Engineer: The target is the bacterial 30S ribosomal protein S23.

Target sequence: MYTDFTQMPVWKKGMDIAVDVFFISNSLPRKEDYALTSQIRRSAESISANISEGFGRAETKDKTMFYKFSRGYETKNHLIYGNLVRYFELEKTQIIIAQIERLIHELNKIIKTLESNLPPTSHP

Starting binder sequence: MSLTLRDLLMYAVKEIGLSTGEAFSLVFDIVETSKDADEAYERLKKALGEAFPEEFKKVLEEYERRRKQ

In silico complex, binder last:
Amino acid sequence: MYTDFTQMPVWKKGMDIAVDVFFISNSLPRKEDYALTSQIRRSAESISANISEGFGRAETKDKTMFYKFSRGYETKNHLIYGNLVRYFELEKTQIIIAQIERLIHELNKIIKTLESNLPPTSHP
Amino acid sequence: MSLTLRDLLMYAVKEIGLSTGEAFSLVFDIVETSKDADEAYERLKKALGEAFPEEFKKVLEEYERRRKQ
């Protein structure tokens, strides 16, 4: 069991993804400063930020919500777009996307465990 | 064996107590807007405190070298 979120492997993975996105976006043209560069960096940074928020929440449904927000689908979409328009080297983006897919897999396991502990919702 | 930019971000969060978002904002801004690793190091030391480890200078030098690629 983790005593704080900085010990969580998923949090560390989210931090690594944000760093990799920071590096890959360095080469984007200046016209993207307030478009793709800003968008991809914010989405990647939100991965670990949402994991830390989910860890700190007391209520299970709040934890689940933040862990769902942290799965990095928006970052994956930006990487795919950057590939399609030839902004990124394909090999570099494939590495980051693979890390995001592993992160999603681990987060989905955490979410499934949390949801199995929630009260039945058959009758709100 | 060697420290990374993630280790620097973790220092800001764990040792200094910044939120994850604050750490990204501070660290990425400083490394991107500094002229070189020496300036980045001094700015981070000023922001994170005098105990900021000198070992992170190598991390900033590595970022500077990779940015030139």
């Amino acid at each position: 069991m983790y005593t704080d979120f900085t010990q969580m492997p998923v949090w560390k993975k989210g931090m690594d993804i944000a760093v990799d996105v920071f590096f890959i976006s360095n080469s984007l043209p200046r016209k993207e400063d307030y478009a793709l560069t800003s968008q991809i960096r914010r989405s990647a940074e939100s991965i670990s930020a949402n994991i830390s928020e989910g860890f700190g929440r007391a209520e299970t449904k709040d934890k689940t919500m933040f862990y769902k927000f942290s799965r990095g689908y928006e970052t994956k979409n930006h990487l795919i777009y950057g590939n399609l328009v030839r902004y990124f080297e394909l090999e570099k983006t494939q590495i980051i996307i693979a890390q995001i897919e592993r992160l999603i897999h681990e987060l989905n396991k955490i979410i499934k465990t949390l949801e199995s502990n929630l009260p039945p919702t058959s009758h709100p | 064996m060697s420290l990374t930019l993630r280790d620097l971000l973790m220092y800001a969060v764990k040792e200094i107590g910044l939120s994850t978002g604050e750490a990204f904002s501070l660290v990425f801004d400083i490394v991107e807007t500094s002229k070189d690793a020496d300036e980045a190091y001094e700015r981070l030391k000023k922001a994170l405190g005098e105990a900021f480890p000198e070992e992170f200078k190598k991390v900033l030098e590595e970022y500077e070298r990779r940015r030139k690629q």

Analyst: Every structure and effect here comes from computational prediction, with no confirmation by experiment.

Engineer: What happens to the binder with alanine in place of Val13 and arginine in place of Phe24?

Analyst: Predicted affinity decreases sharply, and no reliable pose emerges. Val13, in helix 1, rests against target Phe5 and Trp11, while Phe24, in helix 2, covers target Met15, Ala18 and Glu45. Shrinking one and charging the other probably both cost hydrophobic contact.

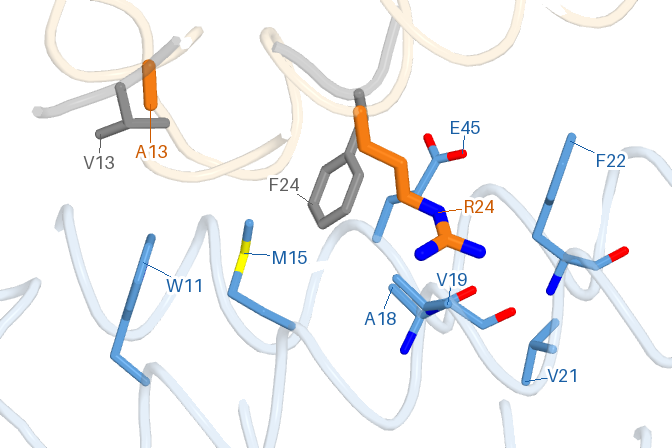
Arg24 and Ala13 overlaid on the earlier pose near target Trp11, Met15 and Glu45, with old side chains gray, new ones orange and target residues blue. The close-ups each come from a single predicted structure, whose polar contacts are dashed; only those that persist from model to model count as bonds in the text.

Engineer: How about glutamate in place of Phe24, valine in place of Phe28 and isoleucine in place of Tyr63?

Analyst: The predicted effect is strongly negative, leaving the placement uncertain. Phe28 lies against target Val19, Phe22 and Glu45, and Tyr63, in helix 4, against target Phe22 and Phe23. Smaller residues may leave gaps there, and Glu24 could repel target Glu45.

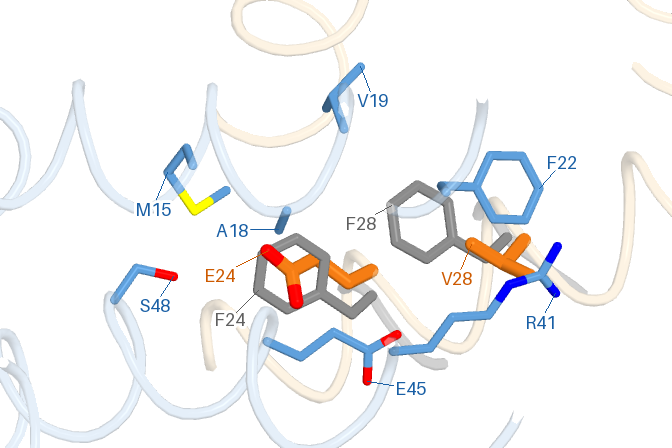
Glu24 and Val28 overlaid on the earlier pose near target Met15, Val19, Phe22 and Glu45.

Engineer: And proline in place of Leu3, histidine in place of Phe24 and glutamate in place of Lys58?

Analyst: This mutant is predicted to weaken binding greatly and has no dependable pose. Neither Leu3, in a loop, nor Lys58, in helix 4, steadily touches the target. That points toward a polar histidine ill suited to target Met15 and Ala18, though the other mutations could disturb the binder's fold.

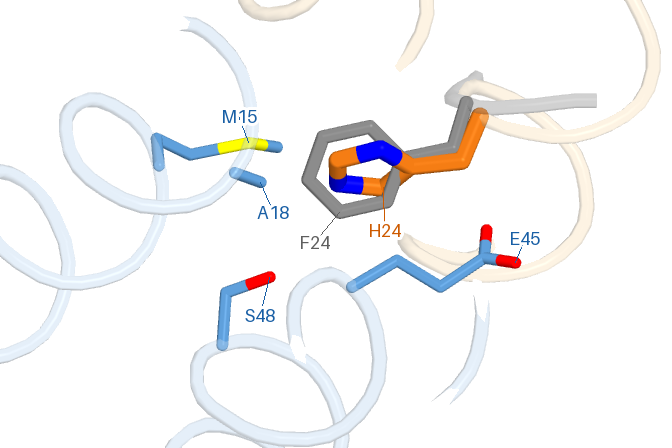
Histidine in place of Phe24, with target Met15, Ala18 and Glu45.

Engineer: What about isoleucine in place of Leu5, phenylalanine in place of Leu9 and glutamate in place of Thr20?

Analyst: They are expected to reduce affinity severely, with no clear docking. In helix 1, Leu5 meets target Val19 and Phe23, and Leu9 meets target Met15. Thr20, in helix 2, hydrogen-bonds to target Trp11 and Ser52 beside Ser48 and Ala49. Glutamate may be too long for that niche, but the mutations cannot be separated.

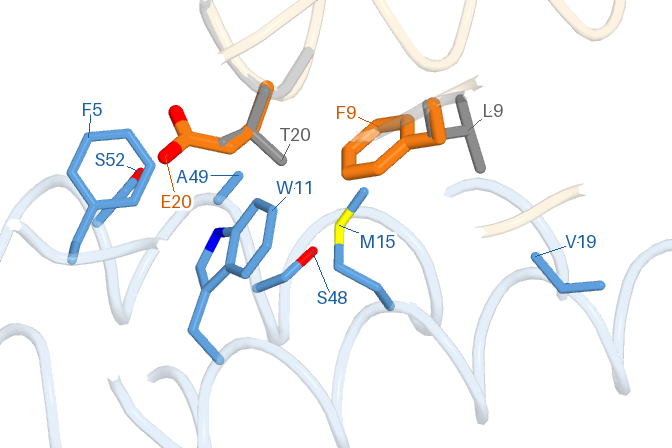
Glu20 and Phe9 overlaid on the earlier pose near target Trp11, Met15 and Ser52.

Engineer: What of glutamate in place of Met10, leucine in place of Phe24 and methionine in place of Tyr63?

Analyst: Predicted affinity increases, making this the running best. Glu10 still touches target Trp11, and Met63 keeps target Phe22 and Phe23. Leu24 retains target Met15 and Glu45 but gives up Ala18, which binder Phe28 now reaches. Binder Arg6 also gains contact with target Lys12. A smaller hydrophobic residue at 24 may let the helices settle better, although the credit belongs to the combination.

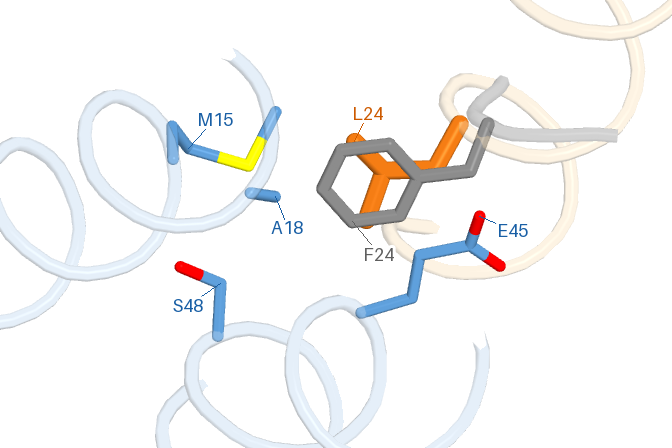
Leucine in place of Phe24, with target Met15, Ala18 and Glu45.

Engineer: On that design, what does glutamate in place of Asp29 do?

Analyst: The predicted effect is negative. Neither residue at this helix 2 position holds a steady target contact. Binder Glu32 stops packing against target Phe22, which suggests an indirect shift, but the contacts do not explain why.

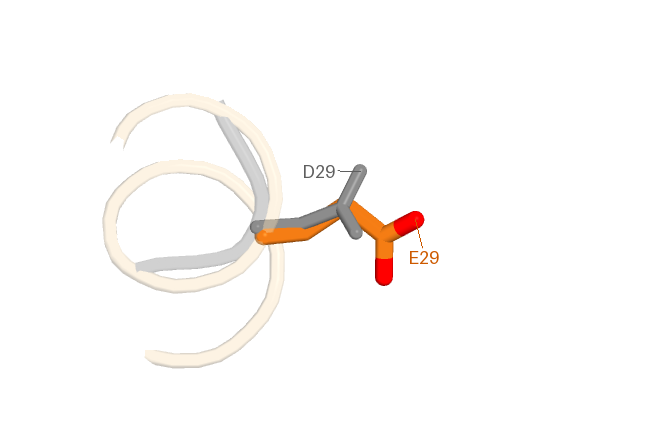
Glutamate in place of Asp29, with no target residue close enough to show.

Engineer: Suppose we put phenylalanine in place of Leu24 and tryptophan in place of Phe28.

Analyst: Predicted affinity decreases steeply, and the pose becomes unreliable. Leu24 sits on target Met15 and Glu45, and Phe28 already fits among target Ala18, Val19, Phe22 and Glu45. The starting design accommodates Phe24, so I suspect crowding from tryptophan or from the enlarged pair.

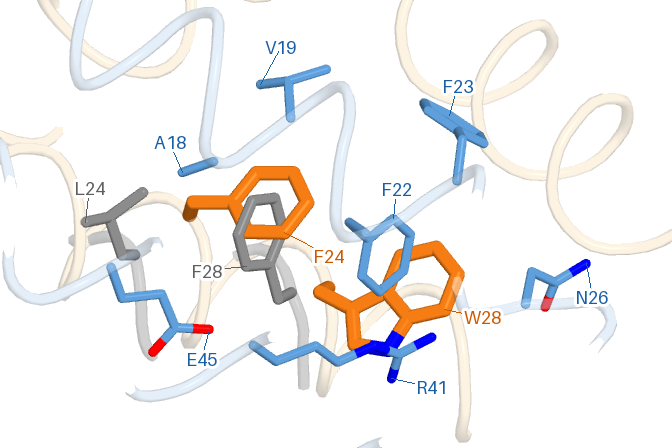
Trp28 and Phe24 overlaid on the earlier pose near target Ala18, Val19, Phe22 and Glu45.

Engineer: And histidine in place of Phe28, with lysine in place of Arg67?

Analyst: The pair is predicted to weaken binding drastically, without a trustworthy pose. Histidine brings polarity to the largely hydrophobic patch under Phe28, and Arg67, in helix 4, hydrogen-bonds to target Asn26 in the running best. Either change could be responsible.

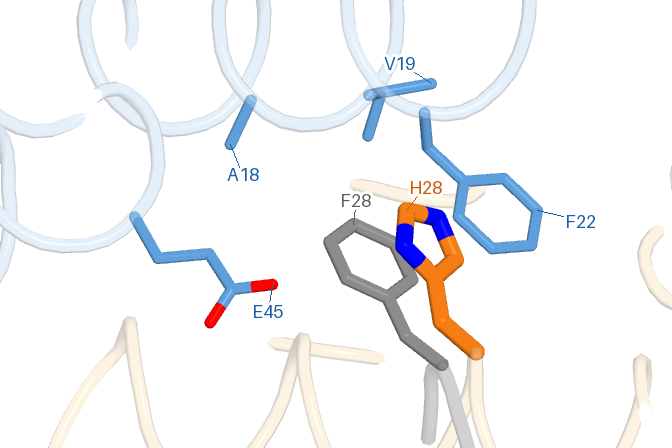
His28 overlaid on the earlier pose near target Ala18, Val19 and Phe22.

Engineer: What does aspartate in place of Lys14 do?

Analyst: This mutation alone is expected to reduce affinity greatly, and no convincing pose remains. Lys14, in helix 1, leans on target Thr6. Aspartate is shorter, less favorable in helices and negatively charged, so it may lose that contact and repel nearby target Asp4.

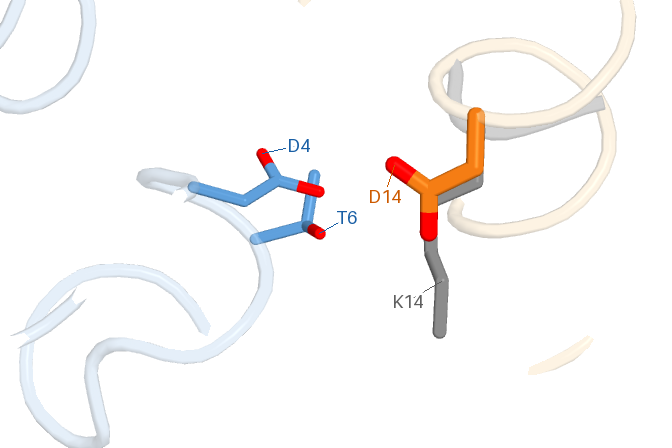
Asp14 overlaid on the earlier pose near target Asp4 and Thr6.

Engineer: How about isoleucine in place of Val13 and proline in place of Thr20?

Analyst: The predicted effect is heavily negative, with the placement in doubt. Proline lacks the hydroxyl that suits Thr20 to hydrogen bonding with target Trp11 and Ser52. Isoleucine might also crowd target Phe5 and Trp11, where Val13 fits.

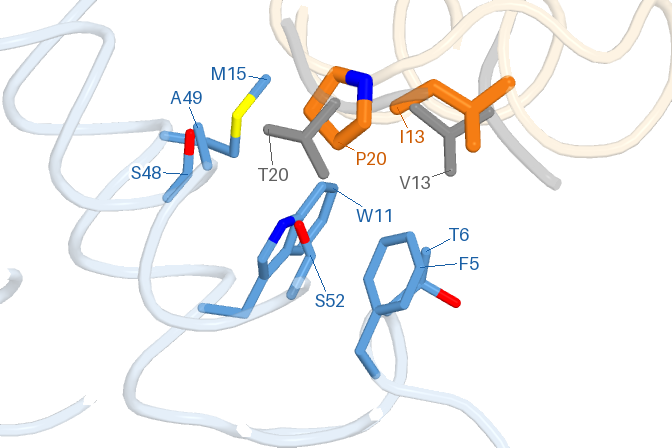
Pro20 and Ile13, with target Phe5, Trp11 and Ser52.

Engineer: What about arginine in place of Gly21?

Analyst: It is predicted to strengthen binding and joins the running best. Gly21, in helix 2, only grazes target Ala49. Arginine lies against that residue and hydrogen-bonds to target Ser46, which apparently outweighs binder Met63 losing contact with target Phe22.

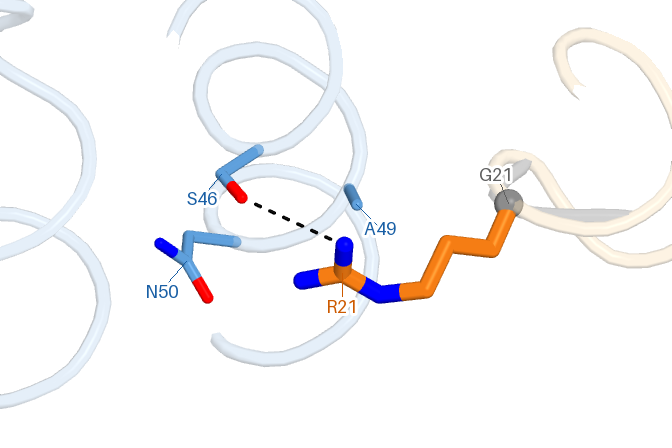
Arginine in place of Gly21, with target Ser46, Ala49 and Asn50.

Engineer: And serine in place of Arg6, with proline in place of Thr20?

Analyst: Predicted affinity decreases dramatically, and the complex has no settled pose. Arg6, in helix 1, forms a salt bridge with target Asp16 and lies along target Met15 and Lys12, despite sharing the lysine's charge. Serine cannot make that bridge, and proline again removes the hydroxyl at 20. Both plausibly contribute.

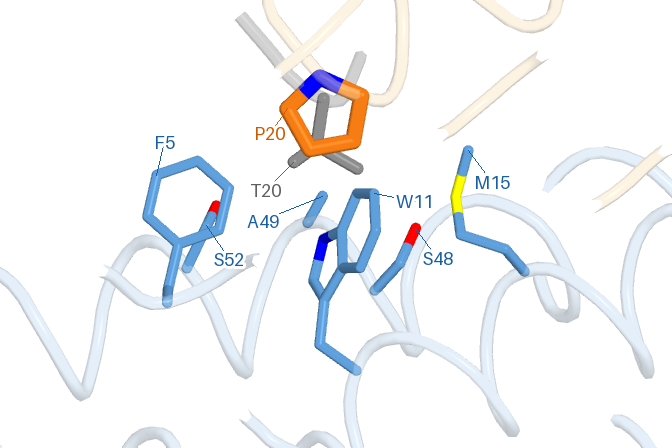
Proline in place of Thr20, with target Trp11, Ser48, Ala49 and Ser52.

Engineer: What comes of methionine in place of Leu5 and glycine in place of Ile16?

Analyst: Together they are expected to enhance affinity, and both enter the running best. By this stage Leu5 touches only target Val19, whereas the longer, flexible methionine also reaches target Phe23. Position 16, in helix 1, has no steady target contact either way. The added packing is a plausible cause, but glycine's share is unknown.

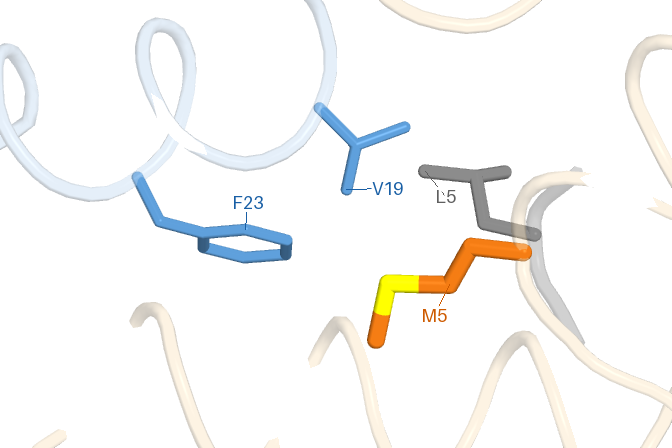
Methionine in place of Leu5, with target Val19 and Phe23.

Engineer: How do alanine in place of Arg6 and lysine in place of Arg21 fare?

Analyst: Their predicted effect is negative. Ala6 loses the salt bridge and merely brushes target Met15, Asp16 and Val19. Lys21 makes no lasting target contact, so positive charge alone seems insufficient to reproduce arginine's hold on target Ser46 and Ala49. Binder Met5 also slips off target Phe23.

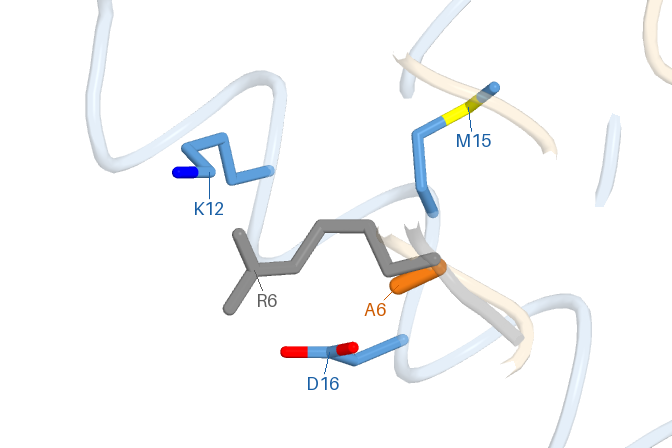
Alanine in place of Arg6, with target Lys12, Met15 and Asp16.

Engineer: And glycine in place of Arg21, by itself?

Analyst: Predicted affinity decreases. The hydrogen bond to target Ser46 disappears, target Ala49 is scarcely touched, and binder Met5 and Arg67 both lose target Phe23. This reversal supports Arg21's own contribution and suggests that it steadies distant contacts too.

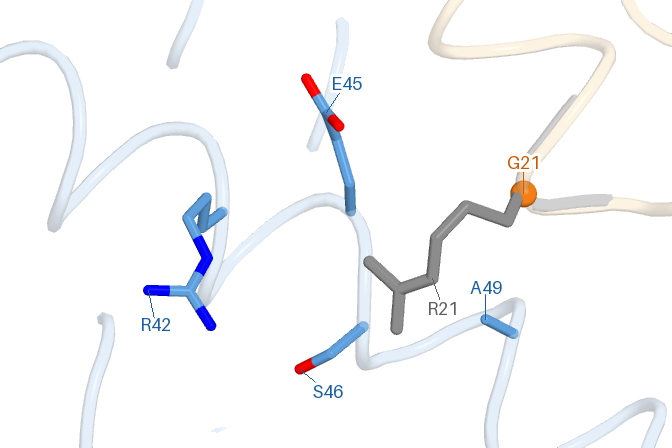
Glycine in place of Arg21, with target Ser46 and Ala49.

Engineer: What about phenylalanine in place of Met5 and phenylalanine in place of Arg6?

Analyst: This mutant is predicted to weaken binding severely and lacks a credible pose. A rigid ring may not fit between target Val19 and Phe23 as methionine does, and Phe6 cannot form the salt bridge with target Asp16.

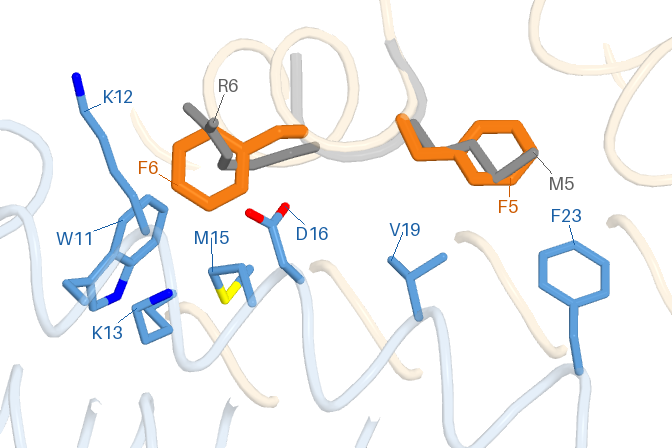
Phe6 and Phe5 overlaid on the earlier pose near target Asp16, Val19 and Phe23.

Engineer: Which design is best overall?

Analyst: The one carrying Met5, Glu10, Gly16, Arg21, Leu24 and Met63. Its predicted affinity is far above the starting design's, and its interface is modelled with confidence.

Final binder sequence: MSLTMRDLLEYAVKEGGLSTREALSLVFDIVETSKDADEAYERLKKALGEAFPEEFKKVLEEMERRRKQ

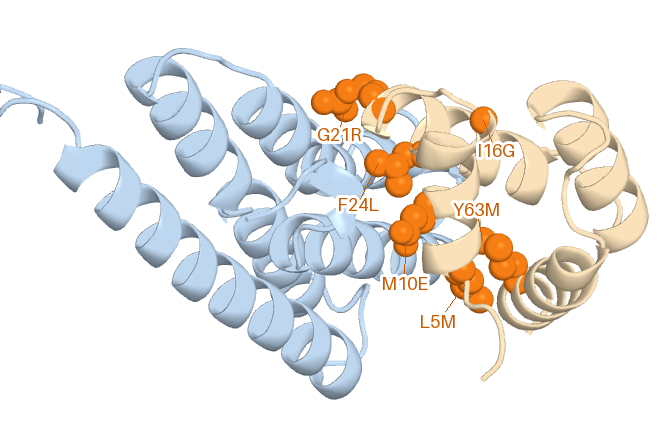
The final complex, with the target pale blue, the binder pale orange and side chains that differ from the start as orange spheres.

Engineer: So what does this target want from a binder?

Analyst: The predictions favor well-fitted hydrophobic side chains along the target's Trp11, Met15, Ala18, Val19, Phe22 and Phe23. The binder supplies Met5, Leu9, Val13, Leu24, Phe28, Val31 and Met63, with Arg66 and Arg67 also covering target Phe23.

Around that core they favor specific polar partners: binder Arg6 for target Asp16, Thr20 for target Trp11 and Ser52, Arg21 for target Ser46, Glu32 for target Arg41, and Lys14 beside target Thr6.

Single mutations argue against aspartate at binder position 14, glycine at 21 and glutamate at 29. Combined mutations argue, less decisively, against polar or charged residues at 24, resizing Val13 or Phe28, bulky rings at 5 and 9, and replacing Arg6 or Thr20.